An arginine, set in a loop just ahead of a helix, is the most distinctive residue of this site on a bacterial AAC(3)-I family aminoglycoside N-acetyltransferase. The binder is a 92-residue miniprotein.

The target's sequence: MSENLQIQLLGADDVAALRGMLDMFGTAFEDVEHYTSRQPDDAWLRDLLASTTFVAAAAFAGGRVVGGIAGYLLTKFEQARRELYIYDLAVDDAWRRRGVATRLIGVFQDVASRRGAHVLFVQADRGDDPAIALYTGLGTRADVLHFDIPARQAD

The binder's starting sequence: SKIKVELTDEQRAIIQAFLKRMESGKEENEYAEFLLVAVDALLNLPDSLSAQQVKAWMQVLIDLMEKEDKDTKDYKLYKAILEIAQQVLKQM

Computed backbone of the complex, before any changes:
């Protein structure tokens, strides 16, 4: 019944774990097609994990990914510093309400400290009150609008 | 820290029960992660803790209490944390 939880930063050799995290995200976000139908090949994911900007950590129970956090280090130009953008964060339903999300964010806070990121930032959907409360507990809320602007189509 | 936090026997019992439920994976409250963050900070009083943050937590707790029946364990948990936060804020 009880399984030990281990959290690990993912490196270039951890493509299988990153795919496990995508599969878990699909279930957790109730958007399986978005996360699983067109996953990149191994070379794409390996290059992403090897990059200096992409950061991911996974929580494992019994060799299975049960939580994950993925994001990007953004190098700033107005001052010599970085920011860490938390892009996706999810925990498997059976593992929620046990501090796993907070621990995953803690790993990212440690990465931020080591890599010169002075702040982490994250977005929450309006109506996701538990996530909004967690982020209010950890930081300072700002309200902004998000817009998708389509890229120009090639001739 | 110069801030002293004193818990009543009731507050201590409520907080300890919550932490045990978190540890054993039996907590059912959707706001458990936030509640854990607030409890840990209010009990450990890190140097980074600010009055602005404590006020923000208090507002979340007040909002949760308004939606919860006063007879439930969740209401009592929110109230216990709120009272501790008030104690801390008054010393800041």
């Amino acid at each position: 019944m009880s399984e030990n939880l281990q959290i690990q930063l993912l490196g270039a050799d951890d493509v299988a774990a990153l795919r496990g995290m995508l599969d878990m995200f699909g279930t957790a976000f109730e958007d399986v097609e978005h996360y699983t139908s067109r996953q990149p090949d191994d070379a794409w994911l390996r290059d992403l994990l090897a990059s200096t900007t992409f950061v991911a950590a996974a929580a494992f129970a019994g060799g299975r990914v049960v939580g994950g956090i993925a994001g990007y280090l953004l190098t700033k130009f107005e001052q010599a510093r970085r920011e860490l953008y938390i892009y996706d964060l999810a925990v498997d339903d059976a593992w929620r309400r046990r501090g796993v999300a907070t621990r995953l964010i803690g790993v990212f806070q440690d990465v931020a400290s080591r890599r010169g990121a002075h702040v982490l930032f994250v977005q929450a959907d309006r109506g996701d009150d538990p996530a909004i409360a967690l982020y209010t507990g950890l930081g300072t809320r700002a309200d902004v609008l998000h817009f998708d602007i389509p890229a120009r189509q090639a001739d | 820290s110069k801030i002293k936090v004193e818990l009543t026997d009731e507050q201590r019992a409520i907080i300890q029960a919550f932490l045990k439920r978190m540890e054993s994976g039996k907590e059912e409250n959707e706001y458990a992660e936030f509640l854990l963050v607030a409890v840990d900070a209010l009990l450990n009083l890190p140097d980074s803790l600010s009055a602005q943050q404590v006020k923000a937590w208090m507002q979340v707790l007040i909002d949760l209490m308004e939606k919860e029946d006063k007879d439930t364990k969740d209401y009592k948990l929110y109230k216990a944390i709120l009272e501790i936060a008030q104690q801390v804020l008054k010393q800041m």

All structures and outcomes here are computed from models of the interface, and none is measured. Each design changes the binder and is compared with the parent sequence, the best one so far.

## Arginine at 33

Is predicted binding lower or higher after G25Y+E33R+L36I+K67P? Binder Glu33 hydrogen-bonds to the target's backbone at Gly99, Val100 and Thr102, while the other three residues only graze the target.

Far lower, with no reliable pose. Exposed backbone NH groups at the start of a target helix suit a carboxylate, so arginine is probably a mismatch, though Pro67 could also disrupt its own helix.

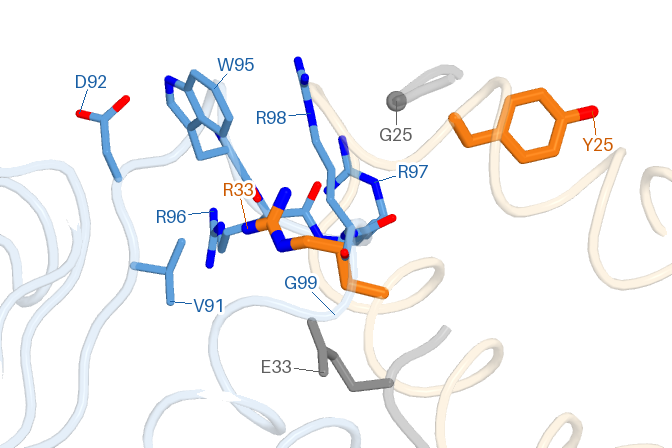
E33R and G25Y are overlaid on the parent's pose, with old side chains gray, new ones orange and target residues, including Arg97 and Gly99, blue. These views use one predicted model apiece and draw its polar contacts as dashes; the description keeps to bonds found in a majority of the models.

## Tyrosine at 33

Does E33Y+Q52H damage predicted binding? Besides hydrogen bonding, binder Glu33 nestles against target Ala101 and Leu134; binder Gln52 brushes target Thr140.

It does, severely, and the model finds no convincing complex. A bulky, neutral ring probably cannot replace the carboxylate.

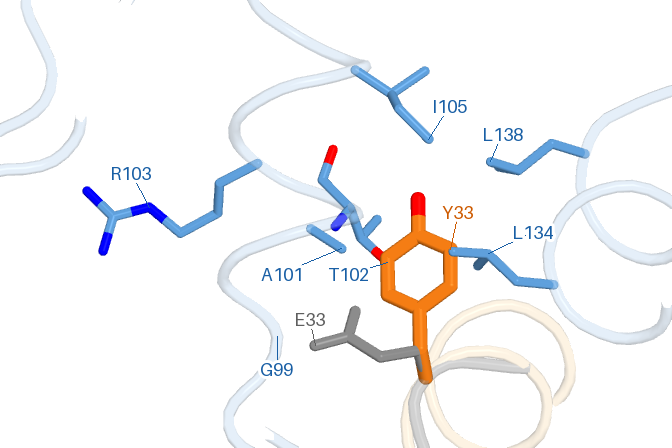
E33Y is overlaid on the parent's pose near target Gly99, Thr102 and Leu134.

## The loop and Glu33

Does G25P+E27D+E28V+E33N lose or gain predicted affinity? Binder Glu27 hydrogen-bonds through its backbone to target Arg97, Gly25 and Glu28 skim the same target loop, and Glu33 caps the target helix.

It loses heavily, leaving placement uncertain. Asparagine lacks glutamate's reach and charge, and proline may distort the binder's loop.

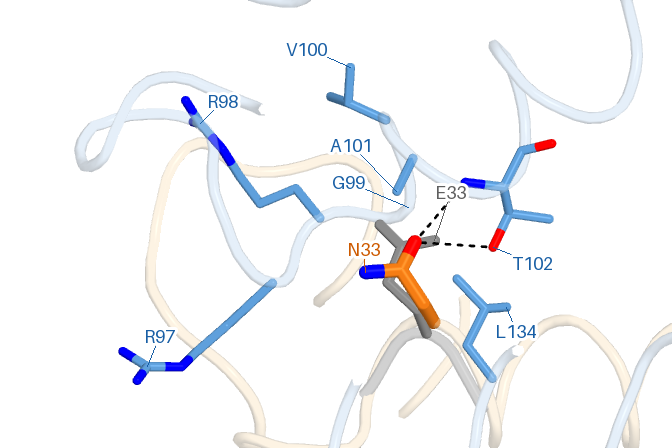
E33N is shown with target Gly99, Val100 and Thr102.

## Positions 28, 30 and 36

Does E28M+E30R+L36I improve predicted binding? Binder Glu30 rests on target Pro130, while Glu28 and Leu36 lightly touch target Arg97 and Gly99, respectively.

No, it is worse. Met28 and Arg30 keep similar contacts, and Ile36 has no steady one. Losing two negative charges and adding a positive one near the target's arginines may be the cost.

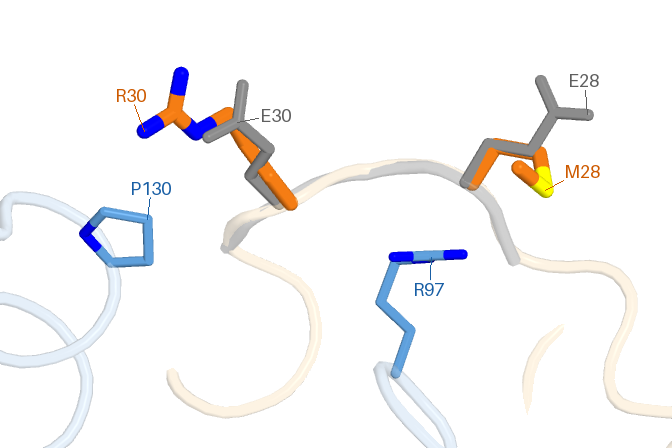
E30R and E28M are shown with target Arg97 and Pro130.

## Four packing residues

Is predicted binding lower or higher with M22L+E30L+A32G+F34V? Binder Met22 and Ala32 lean on target Arg97, Glu30 on target Pro130, and Phe34 on target Ala133 and Gly137.

Much lower, and no dependable pose emerges. Valine probably covers less of the target helix than phenylalanine, and glycine may loosen the binder's second helix.

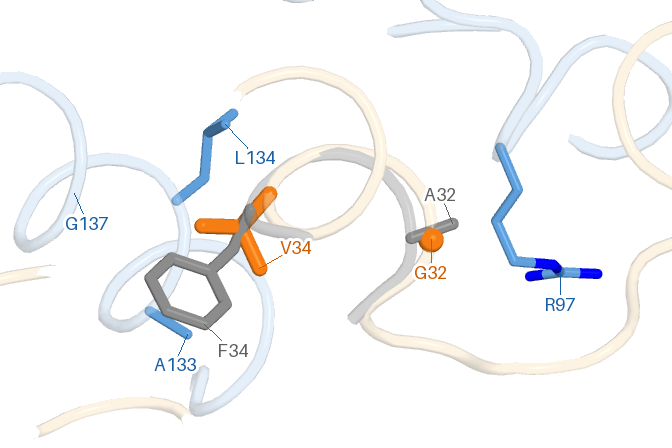
F34V and A32G are shown with target Arg97, Ala133 and Gly137.

## Glu30 and Trp57

Does E30P+W57M harm predicted binding? Binder Glu30 meets target Pro130, and Trp57 lies against target Gly137, hydrogen-bonding to its backbone.

It doesn't; binding improves, and this becomes the parent sequence. Pro30 only grazes target Arg97 and Pro130. Met57 still covers Gly137, without the hydrogen bond, and binder Val37 gains contact with target Thr102 and Leu134. A slimmer residue at 57 may let the helices settle closer, or proline may steady the loop.

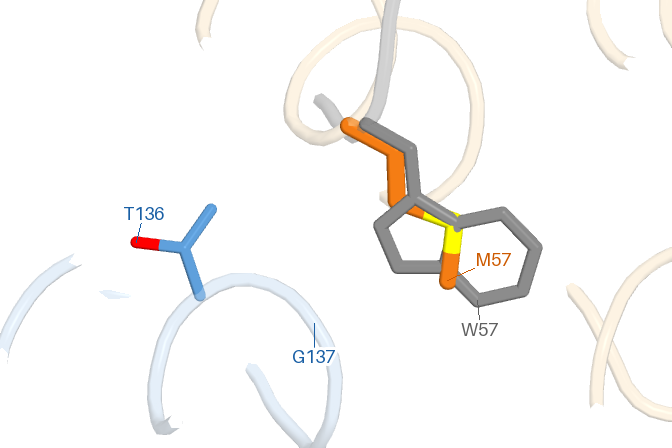
W57M is shown with target Thr136 and Gly137.

## Facing Gly137

Does F34I+A56L+M57F+V60Q lose or gain predicted affinity? Binder Phe34 and Met57 cover target Gly137, while Val60 and, faintly, Ala56 meet target Thr136.

It loses a great deal, and the binder cannot be placed with confidence. Glycine offers a flat surface that rewards close fit, which these reshaped side chains may spoil.

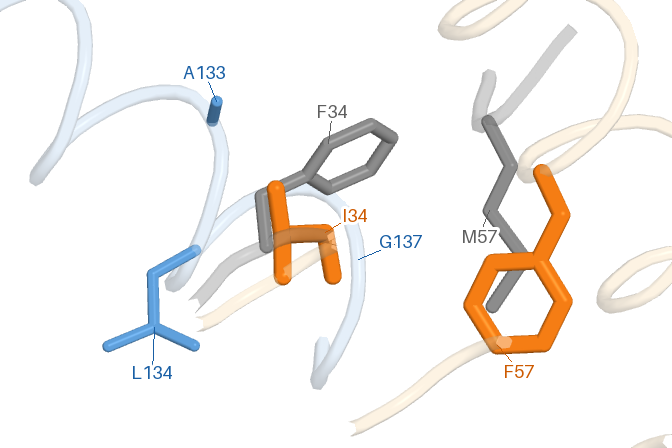
F34I and M57F are shown with target Ala133, Leu134 and Gly137.

## Ser24 and Glu27

Does S24L+E27N strengthen predicted binding? Binder Ser24 brushes target Met1, and Glu27's backbone bonds to target Arg97.

No, it is far weaker, with no trustworthy pose. Asparagine could make the same backbone bond, so lost charge or an altered loop shape may matter, as may Leu24.

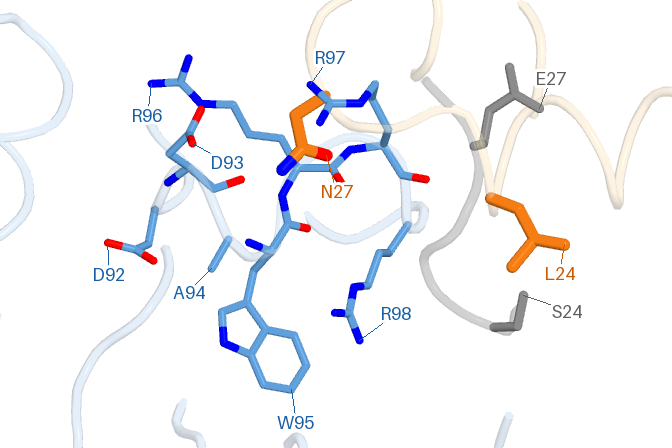
E27N and S24L are overlaid on the parent's pose near target Arg96, Arg97 and Arg98.

## Aspartate at 33

Is predicted binding lower or higher after P30E+E33D+Q52E+M57Q? Binder Glu33 caps the target helix and Met57 covers target Gly137; Pro30 and Gln52 make only glancing contacts.

Far lower, without a credible complex. Aspartate keeps the charge but is one carbon shorter, perhaps too short to reach the target's backbone. Polar Gln57 may also contribute.

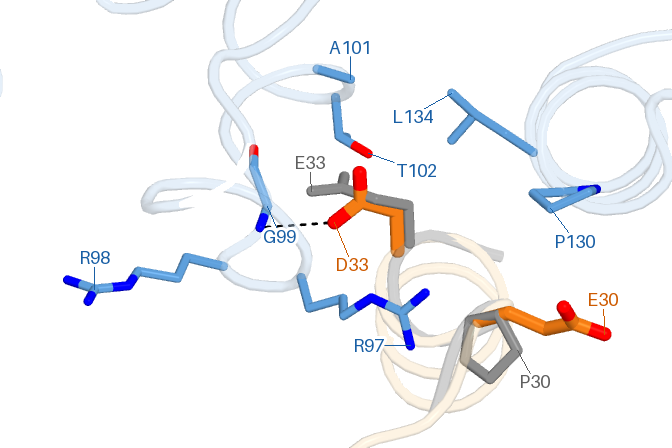
E33D and P30E are shown with target Gly99, Thr102 and Pro130.

## Prolines in the loop

Does E27P+N29D+P30L damage predicted binding? All three binder residues border target Arg97, Glu27 through its backbone hydrogen bond and the others loosely.

It does, badly, and the pose becomes uncertain. Moving the proline from 30 to 27 may bend the loop away from that arginine.

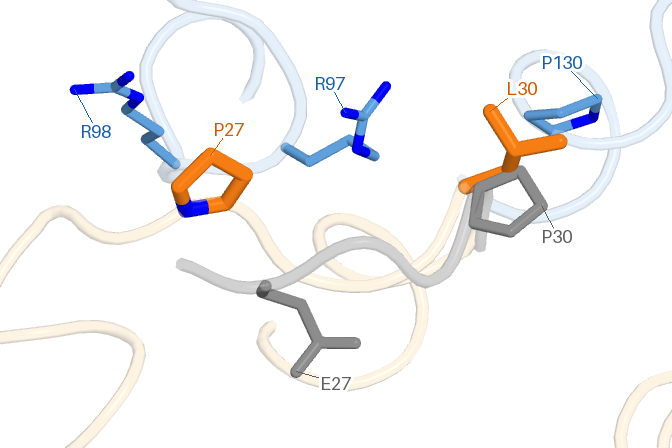
P30L and E27P are shown with target Arg97, Arg98 and Pro130.

## Either side of Glu33

Does E28P+A32Y+F34V lose or gain predicted affinity? Binder Ala32 sits against target Arg97, Glu28 skims it, and Phe34 covers target Ala133 and Gly137.

It loses sharply, and no firm pose remains. Tyrosine may crowd the arginine while valine leaves a gap beside the target helix.

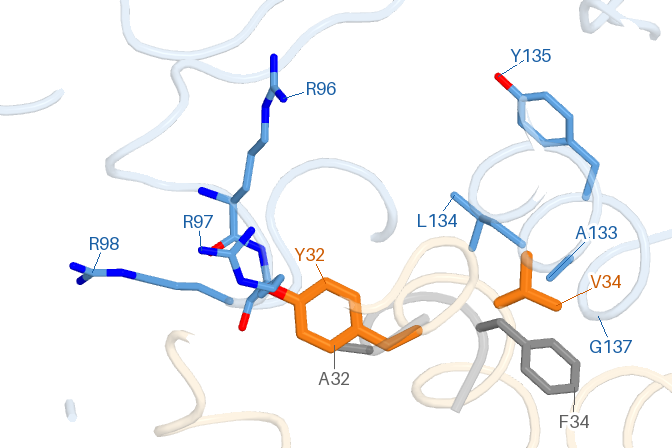
F34V and A32Y are overlaid on the parent's pose near target Arg97, Ala133 and Gly137.

## Positions 11, 52 and 77

Does Q11N+Q52E+L77I improve predicted binding? Of these binder residues, only Gln52 reaches the target, brushing Thr140.

Yes, it goes up, and all three changes carry forward. None of the new residues contacts the target steadily, but binder Phe34 now also meets target Leu134. The benefit may come indirectly, from a small shift in packing.

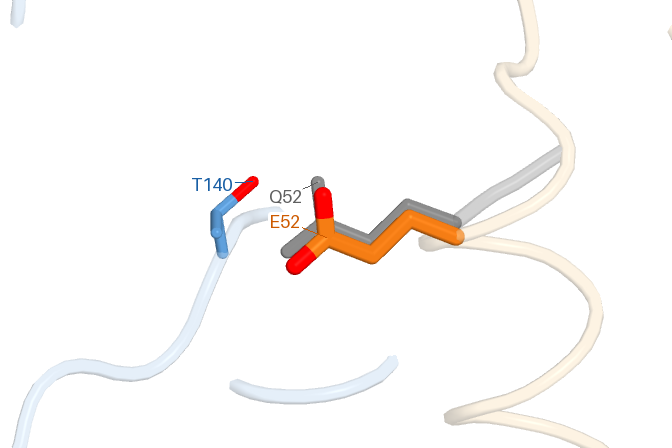
Q52E is shown with target Thr140.

## Positions 45, 66, 81 and 92

Is predicted binding lower or higher with L45K+E66K+I81T+M92Q? None of the four original residues has a lasting target contact.

Higher, making this the parent sequence. The replacements also stay clear of the target, so contacts do not explain the gain.

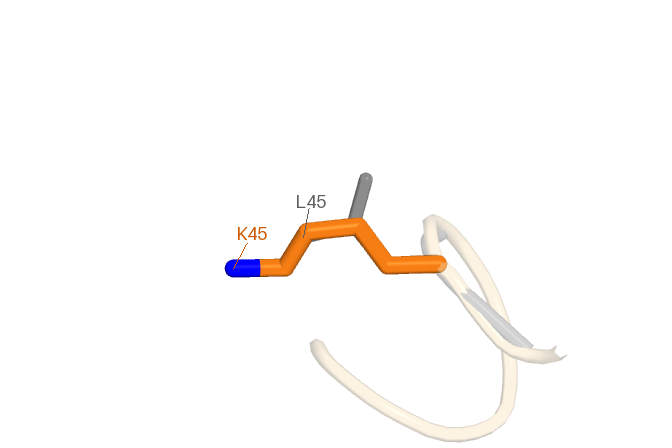
L45K is shown with no target residue close enough to draw.

## Glu33 and Phe34 together

Does E28L+E33D+F34L+V60D harm predicted binding? Binder Glu33 caps the target helix, Phe34 covers target Ala133, Leu134 and Gly137, Val60 meets target Thr136, and Glu28 grazes target Arg97.

It does, greatly, with no reliable placement. Aspartate may again fall short at 33, while the changes at 34 and 60 probably thin the hydrophobic packing.

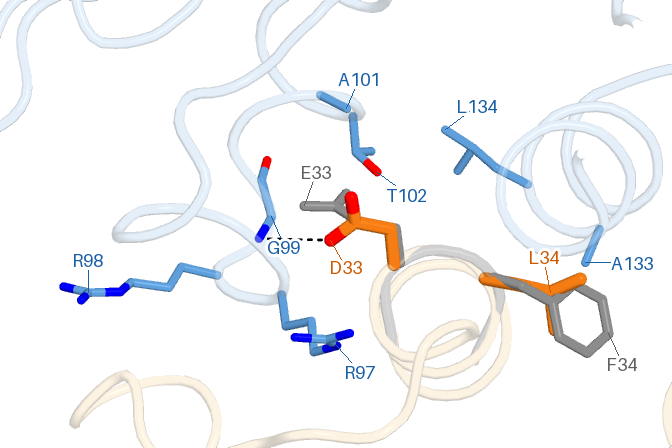
E33D and F34L are shown with target Gly99, Thr102, Ala133 and Leu134.

## Lys20 and Ala41

Does K20N+A41S lose or gain predicted affinity? Neither binder residue touches the target steadily.

It does neither, and the parent sequence stays. Asn20 and Ser41 also lie outside the interface, which probably explains the tolerance.

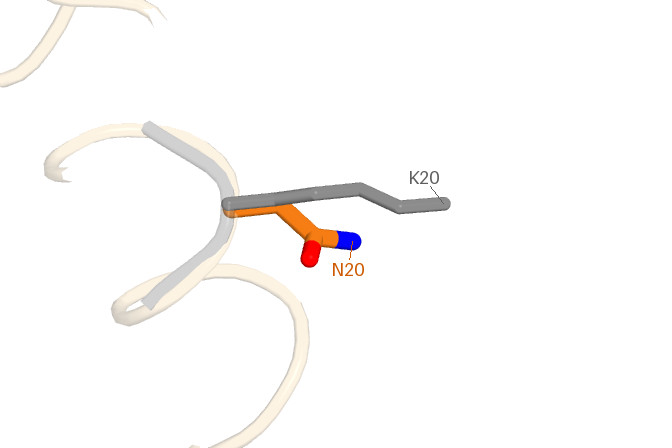
K20N is shown without any nearby target residue.

## Tyrosines at 27 and 34

Does M22E+G25A+E27Y+F34Y strengthen predicted binding? Binder Met22, Glu27 and, lightly, Gly25 engage target Arg97 or Arg98, while Phe34 covers target Ala133, Leu134 and Gly137.

No, it is much weaker. Tyr34 keeps those contacts and binder Pro30 settles onto target Pro130, but Glu22 and Tyr27 only graze Arg97, the backbone bond is gone, and Ala25 loses touch. The loosened hold on the arginines is a likely cause, though the added hydroxyl at 34 could also cost something.

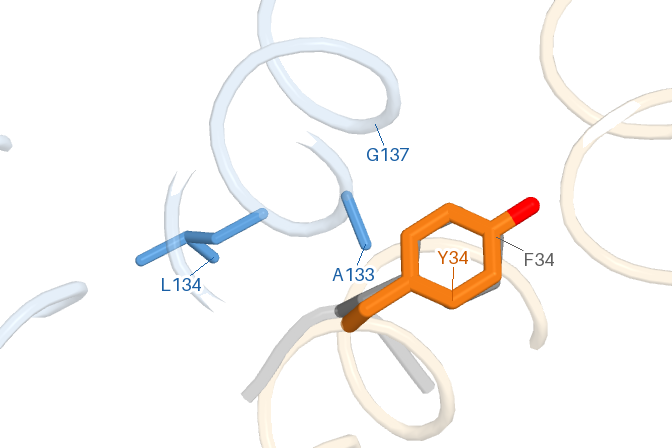
F34Y is shown with target Ala133, Leu134 and Gly137.

## Glutamate at 34

Is predicted binding lower or higher after M22G+E27A+F34E+A56N? Binder Met22 and Glu27 hold target Arg97, Phe34 lies near target Leu134, and Ala56 brushes target Thr136.

Far lower, and the model settles on no clear pose. Glycine removes the side chain that lay along the arginines, and a charge at 34 probably suits its nonpolar surroundings poorly.

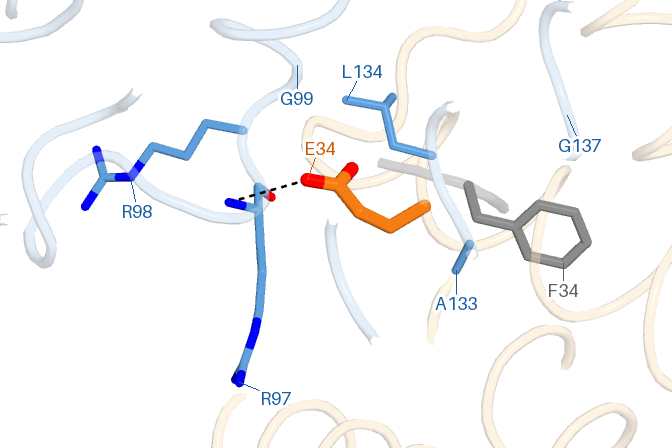
F34E is shown with target Ala133, Leu134 and Gly137.

## Positions 9, 16 and 48

Does D9P+Q16E+S48N damage predicted binding? None of these binder residues makes a steady target contact.

It doesn't; binding is essentially unchanged, and the parent sequence stays. The new residues likewise remain away from the interface.

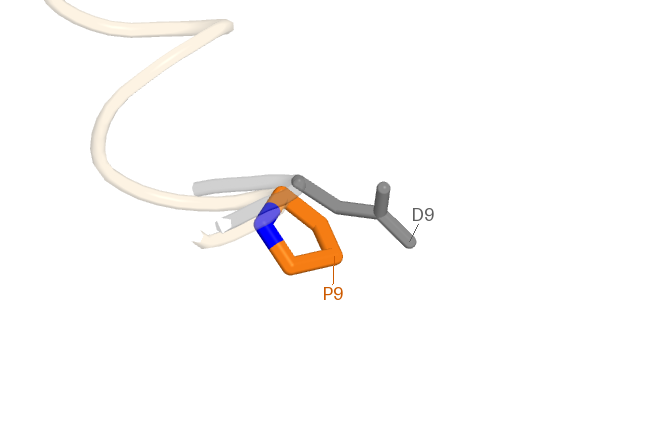
D9P is shown with no target residue in range.

## What the target favors

The best design carries Q11N+E30P+L45K+Q52E+W57M+E66K+L77I+I81T+M92Q. It has a confidently modelled interface and is predicted to bind far better than the start.

Its sequence: SKIKVELTDENRAIIQAFLKRMESGKEENPYAEFLLVAVDALLNKPDSLSAEQVKAMMQVLIDLMKKEDKDTKDYKIYKATLEIAQQVLKQQ

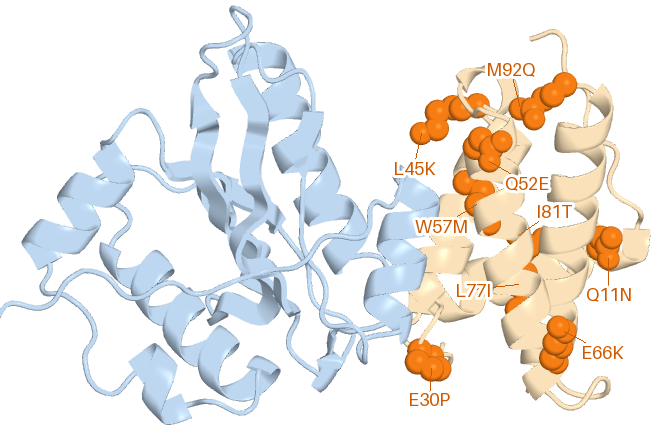
The final complex has the target in pale blue, the binder in pale orange and the changed side chains as orange spheres.

The predictions favor glutamate at binder position 33, with the length and charge to cap the target helix at Gly99 to Thr102. Beside it, they favor nonpolar packing: Phe34 and Val37 against target Leu134 and Gly137, Met57 over Gly137, and Val60 on target Thr136. Binder Tyr31, never varied, covers target Asp129, Pro130 and Ala133. Around target Arg97, they favor binder Met22, a small Ala32 and a loop that keeps Glu27's backbone hydrogen bond, with proline accepted at 30.

Every design that replaces Glu27, Glu33 or Phe34 is predicted to bind far worse, although none of these changes is tested alone. The predictions therefore argue against replacing them, against charges in the nonpolar patch and, more tentatively, against extra positive charge near the target's arginines. Positions away from the interface are more forgiving and sometimes bring predicted gains.